Biochemist: Which surface of the target does this nanobody cover? The target is a PadR-family transcription regulator domain from Archaea, and these are the starting sequences.

Target: MKRGRPVSSQIRQNIIEILYFLGKSYGYDIYKVYMAVFPKITMRSVYYQLRKGVELEELKVERVIKEKGNYSWGSEAEKIYYKLGANAKPSGDKRIREYLEKIGKHGKD

Nanobody: QVQLQESGGGLVQAGGSLRLSCAASGTLFSLAVLGWYRQAPGKERELVASINSSGYTVYADSVKGRFTISRDNAKNTVYLQMNSLKPEDTAVYYCAVLVVLLRGGLTVYDYWGQGTQVTVSS

Predicted complex (target, then binder):
């Protein structure tokens, strides 16, 4: 039942799971984590689902930072940070936790 | 450096309640994603509940409605209130820091406490 959602809905849920662990982040950073953990998608799909998530109050814009460079699709100098919104329902997807632990390994013995 | 100390485990009858506490060192606690995991004999460690730095919570389906995770950043303490306990909840419960994100850089920690035994008799 839960896994029968359309692919676009699953992409948005995966983004919710990423932001649960990161707290807040911007589109390209979210995309990098997504591509490391889940089946490949496009940057365009990430931005579409971020917009949709804000419309549905599953995500919230934390702040907007205008910077030089190509940080986002269709934006020459804009960096938008997102966080979870009131309607987000994170499940604590262990694939993301395991990835973050792997890249964050440090001198704990 | 982070050190975690669990307390509050013990023996309890089915239907009873326990409150687990986990005290953590350091001012980075308020930025952390914190969790309670449990491991029953012969089973893999599983996430029971977690709480992120903004206060969003996640629960395993098996404990929803019965367990409540909370945090007190002033005391650097995370709690697990366990109500309506069942024999299936018997396990060693571990407090853990999953992620700490710092301004100016990403720091990912994987710190675990020593665990506290919870035993639920039928």
């Amino acid at each position: 039942m839960k896994r029968g959602r359309p692919v676009s809905s699953q992409i948005r849920q995966n983004i919710i799971e990423i932001l649960y662990f990161l707290g807040k982040s911007y589109g390209y950073d979210i995309y990098k984590v997504y591509m490391a953990v889940f089946p490949k998608i496009t940057m365009r799909s990430v931005y579409y689902q971020l917009r949709k998530g804000v419309e549905l109050e599953e995500l919230k814009v934390e702040r907007v930072i205008k910077e030089k460079g190509n940080y986002s699709w269709g934006s020459e100098a804009e960096k938008i940070y997102y966080k979870l919104g009131a309607n987000a329902k994170p499940s604590g997807d262990k694939r993301i936790r395991e990835y973050l632990e792997k890249i964050g390994k440090h001198g704990k013995d | 450096q982070v050190q975690l100390q669990e307390s509050g485990g013990g023996l309890v009858q089915a239907g009873g309640s326990l409150r687990l506490s986990c005290a953590a060192s350091g001012t980075l606690f308020s930025l952390a994603v914190l969790g309670w995991y449990r491991q029953a004999p012969g089973k893999e460690r599983e996430l029971v509940a977690s709480i992120n730095s903004s206060g969003y919570t996640v629960y395993a389906d098996s404990v929803k409605g019965r367990f409540t995770i909370s945090r007190d950043n002033a005391k650097n303490t995370v709690y697990l209130q366990m109500n309506s306990l069942k024999p299936e909840d018997t396990a060693v419960y571990y407090c853990a820091v999953l992620v700490v994100l710092l301004r100016g850089g990403l720091t990912v920690y994987d710190y675990w406490g020593q665990g506290t035994q919870v035993t639920v008799s039928s």

Structural biologist: It covers two helical stretches and a neighbouring strand and loop. Numbering each chain sequentially, the binder's CDR2 lies against target Y20 and the stretch from L84 to G92, CDR1 meets target F21, and CDR3 reaches target R97, L100 and E101. None of these binders has been made or assayed, so every structure and outcome is a prediction.

Biochemist: Would V33->D with L98->G improve, impair or maintain the starting design's binding?

Structural biologist: It likely impairs it. Binder V33 in CDR1 rests on target F21, and L98 in CDR3 on target R97. The variant has no reliable pose. A charge beside an aromatic ring and the loss of leucine's side chain could each be responsible.

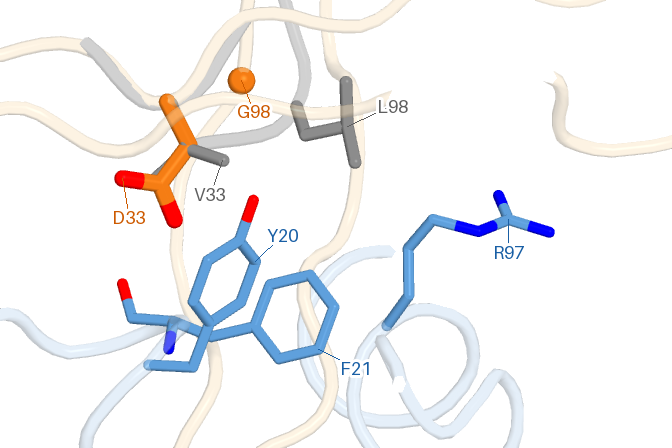
V33->D and L98->G laid onto the earlier pose near target Y20, F21 and R97, with old side chains gray, new ones orange and target residues blue. Only one of the repeated predictions is pictured each time, with dashes for its possible hydrogen bonds; the text goes by what most predictions agree on, which may be fewer bonds.

Biochemist: I need a binder at least as good as the running best. Does L28->P clear that bar?

Structural biologist: It is predicted to roughly match it. Neither residue at this CDR1 position holds a contact with the target, which may explain the tolerance, although framework Y37 stops packing against target R97. The starting design stays.

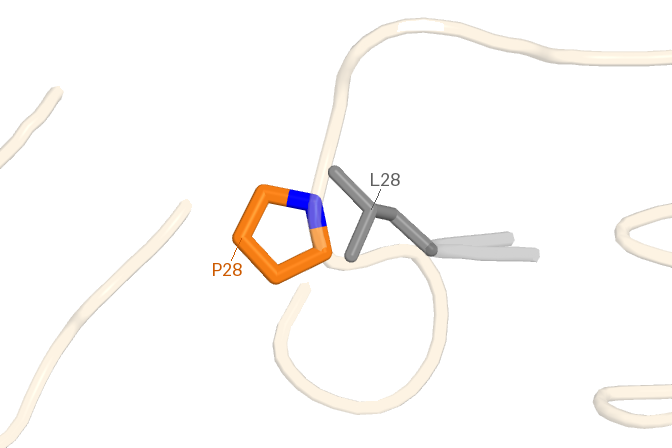
L28->P, with no target residue near enough to be drawn.

Biochemist: What is the impact of V58->T on binding strength?

Structural biologist: Predicted strength decreases. V58 in CDR2 nestles against target Y20, S91 and G92, and with threonine the pose becomes uncertain. The two are similar in shape, so I infer that this spot prefers a methyl to a hydroxyl.

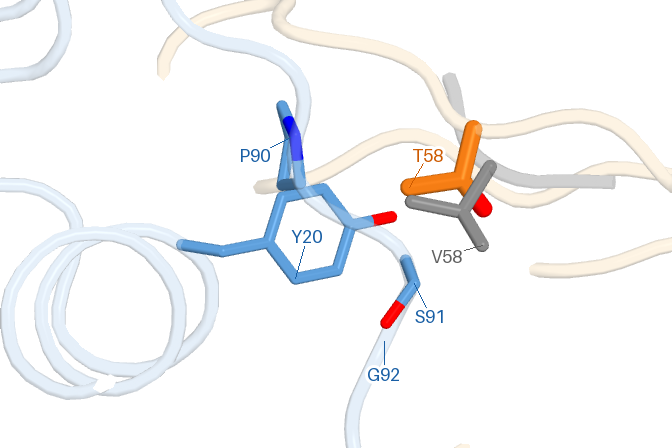
V58->T beside target Y20, P90, S91 and G92.

Biochemist: Tell me what V100->I with L101->Y does to affinity.

Structural biologist: It raises predicted affinity greatly, making this the running best. In CDR3, L101 only grazed target L22. In a shifted pose, tyrosine lies against target L22, D29 and L100 and hydrogen-bonds to D29. Binder position 100 has no lasting contact before or after. The tyrosine is the visible change, but the two mutations share the credit.

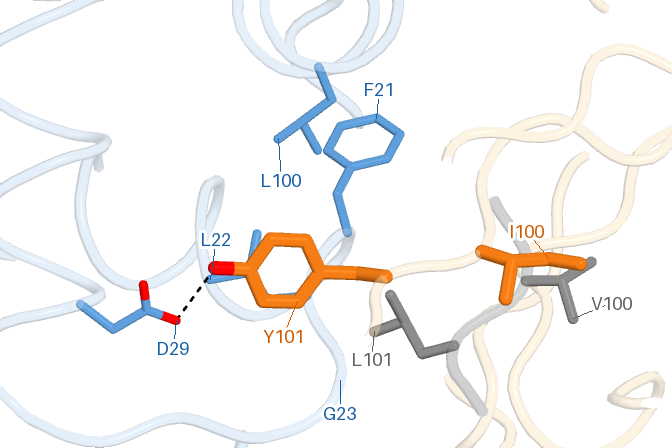
L101->Y and V100->I near target F21, L22, D29 and L100.

Biochemist: How does a design with S54->M, Y56->W and L98->M bind compared with the running best?

Structural biologist: More weakly, by prediction. In CDR2, S54 brushed target K83, whereas methionine rests on target G23. Y56 lay against target Y20 and L84, hydrogen-bonding to the backbone of L84 and G85. Tryptophan gives up those bonds while spreading onto target G85, A86, A88 and P90. M98 still meets target R97, but binder Y101 stops packing on target D29. The broader coverage apparently doesn't repay the losses.

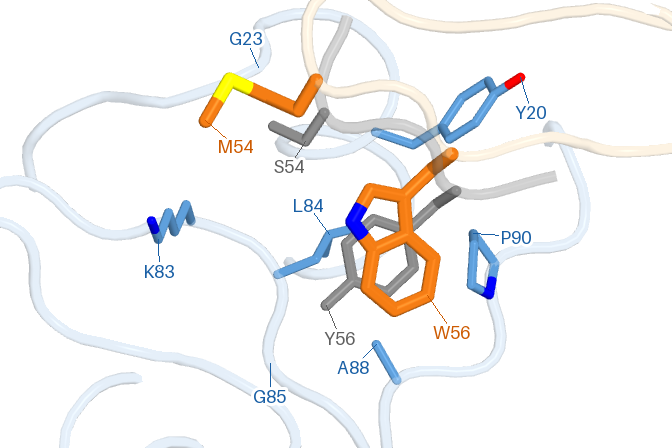
Y56->W and S54->M near target Y20, G23, L84 and P90.

Biochemist: Does a design with just Y56->W and L98->M bind less well than the running best?

Structural biologist: Yes, far less well in the model. W56 makes the same trade, M98 stays on target R97, and binder Y101 now loses target L100. The previous design fell less, which suggests that M54 helps in this company.

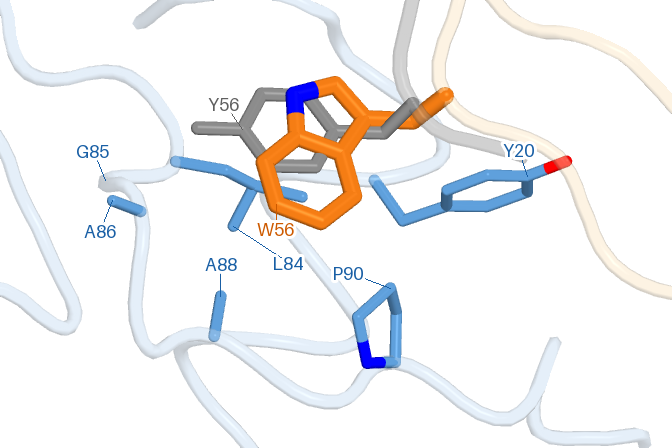
Y56->W against target Y20, L84, G85, A86, A88 and P90.

Biochemist: Estimate the effect of Y56->E, Y101->K and R103->K together.

Structural biologist: They likely impair binding severely. E56 keeps target Y20 and L84 but lacks the backbone hydrogen bonds. As the pose shifts, K101 exchanges the tyrosine's contacts for a hydrogen bond to the backbone of target K24. In CDR3, K103 loses arginine's faint touch on target Y81. I can't assign the drop to any one mutation.

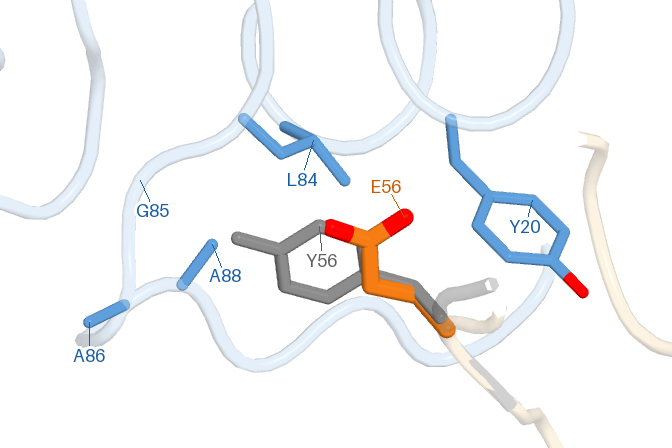
Y56->E near target Y20, L84 and G85.

Biochemist: Is a design with N52->D, Y101->R and D110->A at least as good as the running best?

Structural biologist: No, it is predicted to fall far short, and no dependable pose emerges. N52 in CDR2 packed against target Y20 and hydrogen-bonded to its backbone, and aspartate lacks the amide's hydrogen donor. That is one possible cause. The tyrosine on target L22, D29 and L100 is also gone, while D110 in CDR3 had no stable contact to lose.

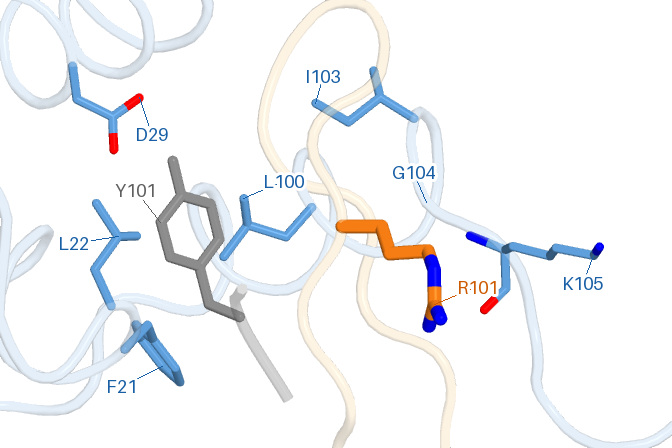
Y101->R laid onto the earlier pose, near target F21, L22, D29 and L100.

Biochemist: How do Y56->D, L106->I and V108->W affect binding strength?

Structural biologist: Predicted strength is about the same, so the running best stays. D56 retains target Y20 and L84 without the backbone bonds. In CDR3, neither 106 nor 108 had a persistent contact; I106 gains none, and W108 just skims target G104. Either the tyrosine's bonds are dispensable or the other mutations compensate.

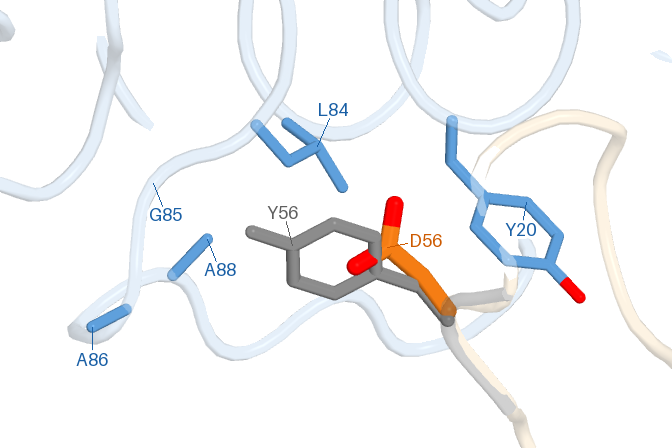
Y56->D near target Y20, L84 and G85.

Biochemist: What does Y56->W alone do to affinity?

Structural biologist: It lowers predicted affinity. Tryptophan again trades hydrogen bonds for wider coverage of the target loop. Framework L47 gains target R97, but binder Y101 loses target L100. Every W56 design so far disturbs Y101, so the two rings may be hard to seat together.

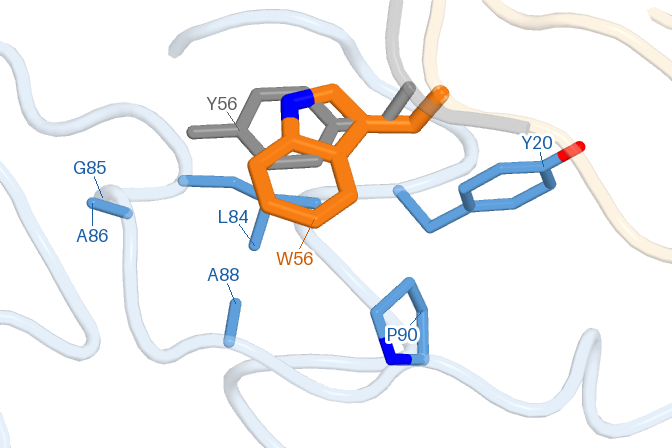
Y56->W beside target Y20, L84, A88 and P90.

Biochemist: Describe how Y101->K alone binds compared with the running best.

Structural biologist: It is predicted to bind more tightly, and becomes the running best. Lysine gives up the tyrosine's hold on target L22, D29 and L100 and makes no steady contact itself. But the pose shifts: binder L98 gains target F21 and L100, and binder I100 reaches F21. I infer that losing the ring lets CDR3 settle onto this hydrophobic patch. The earlier drop with K101 therefore seems to depend on its companion mutations.

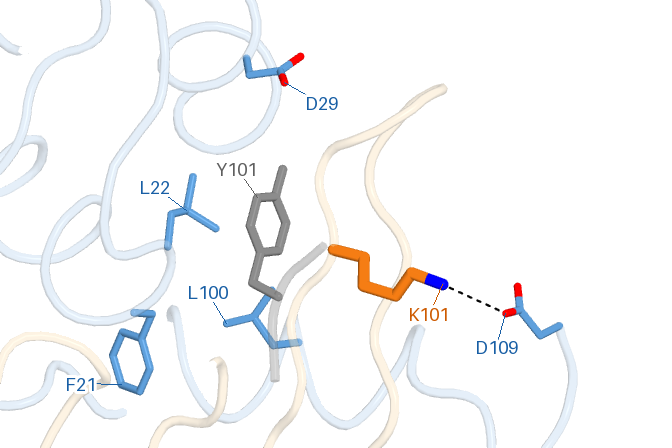
Y101->K near target F21, L22, D29 and L100.

Biochemist: Do S50->D, Y56->I and D110->E make it bind less well than the running best?

Structural biologist: Yes, less well by prediction. D50 in CDR2 keeps serine's hydrogen bonds to target Y20 and adds a salt bridge to target R97. However, binder D110 bridges to R97 in the running best, and E110 loses that link while staying near the like-charged target E101. I56 gives up target P90 and the bonds to L84 and G85, and binder L98 leaves target F21. The new bridge seems insufficient compensation.

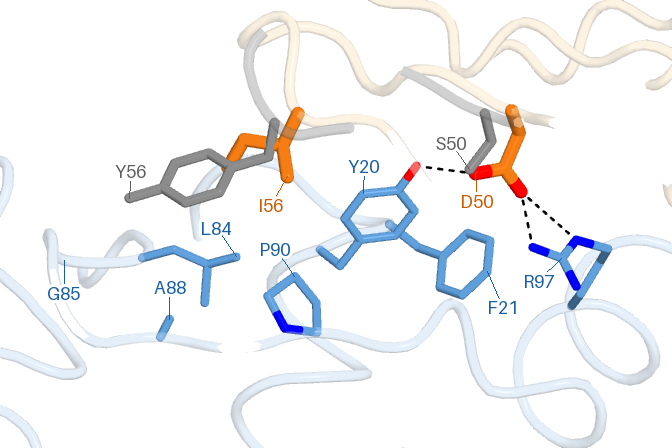
Y56->I and S50->D near target Y20, L84, P90 and R97.

Biochemist: Would N52->Y with V58->I improve, impair or maintain binding?

Structural biologist: It likely impairs it badly, and the model finds no convincing pose. Both original residues lie against target Y20, with N52 bonding to its backbone and V58 also touching target P90, S91 and G92. Larger side chains may crowd this area, though their effects can't be separated.

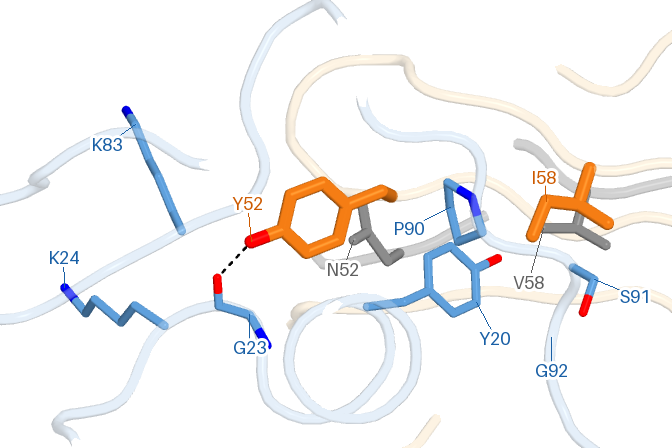
V58->I and N52->Y around target Y20, G23, P90 and S91.

Biochemist: Does a design with L98->E, L106->F and V108->W match the running best?

Structural biologist: No, its predicted binding falls far short. E98 forms a salt bridge with target R97 but abandons F21 and L100, and binder D110 loses its own bridge. In a shifted pose, F106 moves from target I103 to target V33 and L100. W108 keeps target L100 and gains E101, but loses I103, G104 and valine's backbone bond to K105. W108 was tolerated in an earlier design, but there V108 had no such contacts at stake.

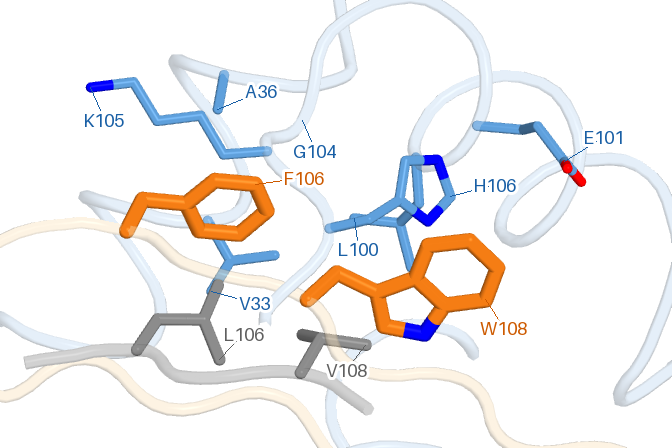
V108->W and L106->F near target V33, L100, E101 and K105.

Biochemist: Identify the impact of S54->M, Y56->W and G104->R.

Structural biologist: Predicted strength increases, and this becomes the running best. M54 adds a contact with target G23 where serine had none. W56 again replaces backbone bonds with packing across target G85, A86 and A88. Binder position 104 in CDR3 stays off the target before and after. Tryptophan may fit better now that Y101 is gone, but none of the three is isolated here.

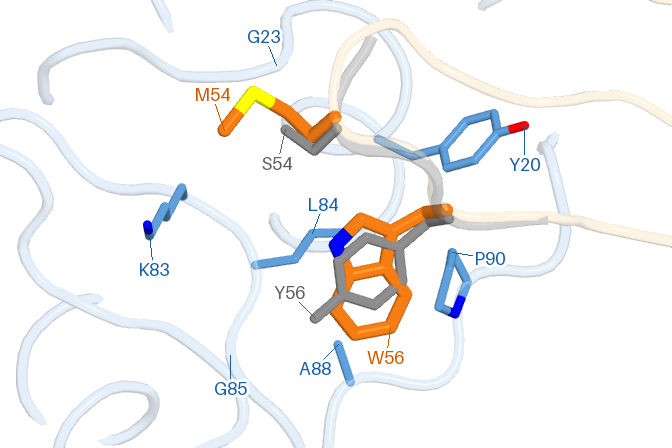
Y56->W and S54->M near target Y20, G23, L84, A88 and P90.

Biochemist: What do S53->P, L106->F and Y111->S do to affinity?

Structural biologist: They lower predicted affinity sharply. P53 in CDR2 loses serine's light touch on target G23, F106 loses target I103, and position 111 in CDR3 has no regular contact either way. Binder L102 also leaves target L22, and the bridge from binder D110 to target R97 breaks. Both F106 designs share those losses, hinting that the ring unsettles CDR3.

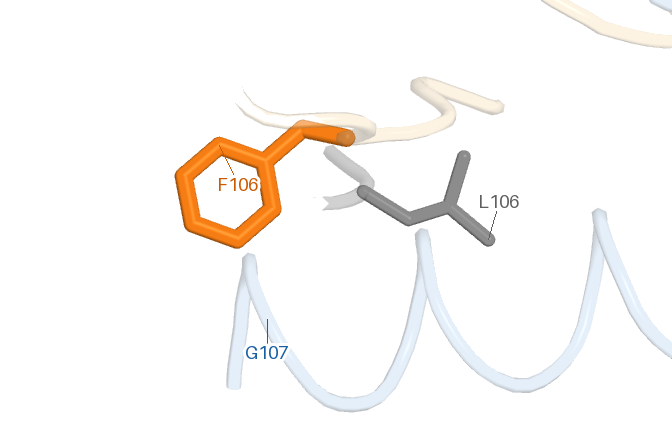
L106->F near target G107, with the old binder laid onto the new pose.

Biochemist: How does a design with I51->Y, N52->G and L102->I compare with the running best?

Structural biologist: It is expected to bind more weakly. Y51 in CDR2 loses isoleucine's backbone hydrogen bond to target Y20, while G52 has a backbone bond but no side chain to pack there. I102 leaves target L22 and merely grazes K24, S25 and D29. Framework E44 gains a salt bridge to target K94, apparently too little to offset this.

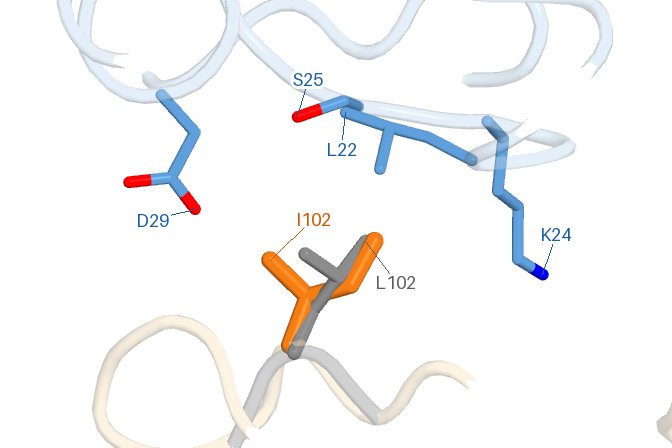
L102->I near target L22, K24, S25 and D29.

Biochemist: Which design is best overall?

Structural biologist: The one carrying S54->M, Y56->W, V100->I, L101->K and G104->R. It is predicted to bind far better than the start, with a confidently modelled interface.

Final design: QVQLQESGGGLVQAGGSLRLSCAASGTLFSLAVLGWYRQAPGKERELVASINSMGWTVYADSVKGRFTISRDNAKNTVYLQMNSLKPEDTAVYYCAVLVIKLRRGLTVYDYWGQGTQVTVSS

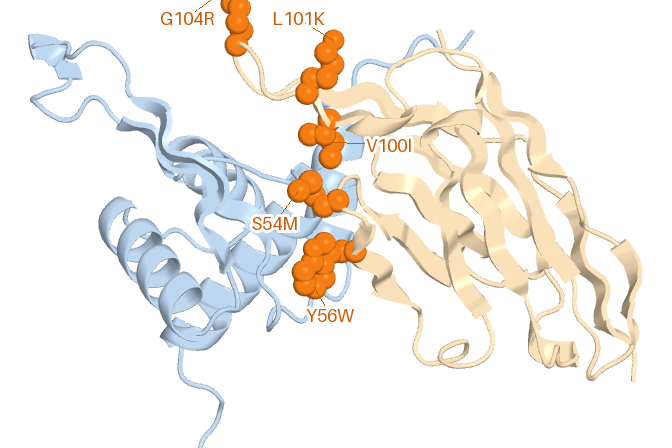
The final complex, with the target pale blue, the binder pale orange and side chains that differ from the start as orange spheres.

Biochemist: So what does this target want from a binder?

Structural biologist: The predictions favor a close fit around target Y20, with small hydrogen-bonding side chains at binder 50 and 52 and valine at 58. They favor aliphatic residues at binder 33, 98 and 100 against target F21, and at 102, 106 and 108 against target L22, L100 and I103. Binder Y37 and D110 supply polar partners for target R97. M54 and W56 cover the target's loops, but W56 is favored only alongside M54, K101 and R104, and lysine at 101 seems to help indirectly.

They disfavor threonine at binder 58 and, judging from combined mutations, replacing N52, putting phenylalanine at 106, or trading hydrophobic packing at 33 or 98 for a charge. Extra contacts or a new salt bridge seem to count for little when they unseat the rest of the interface.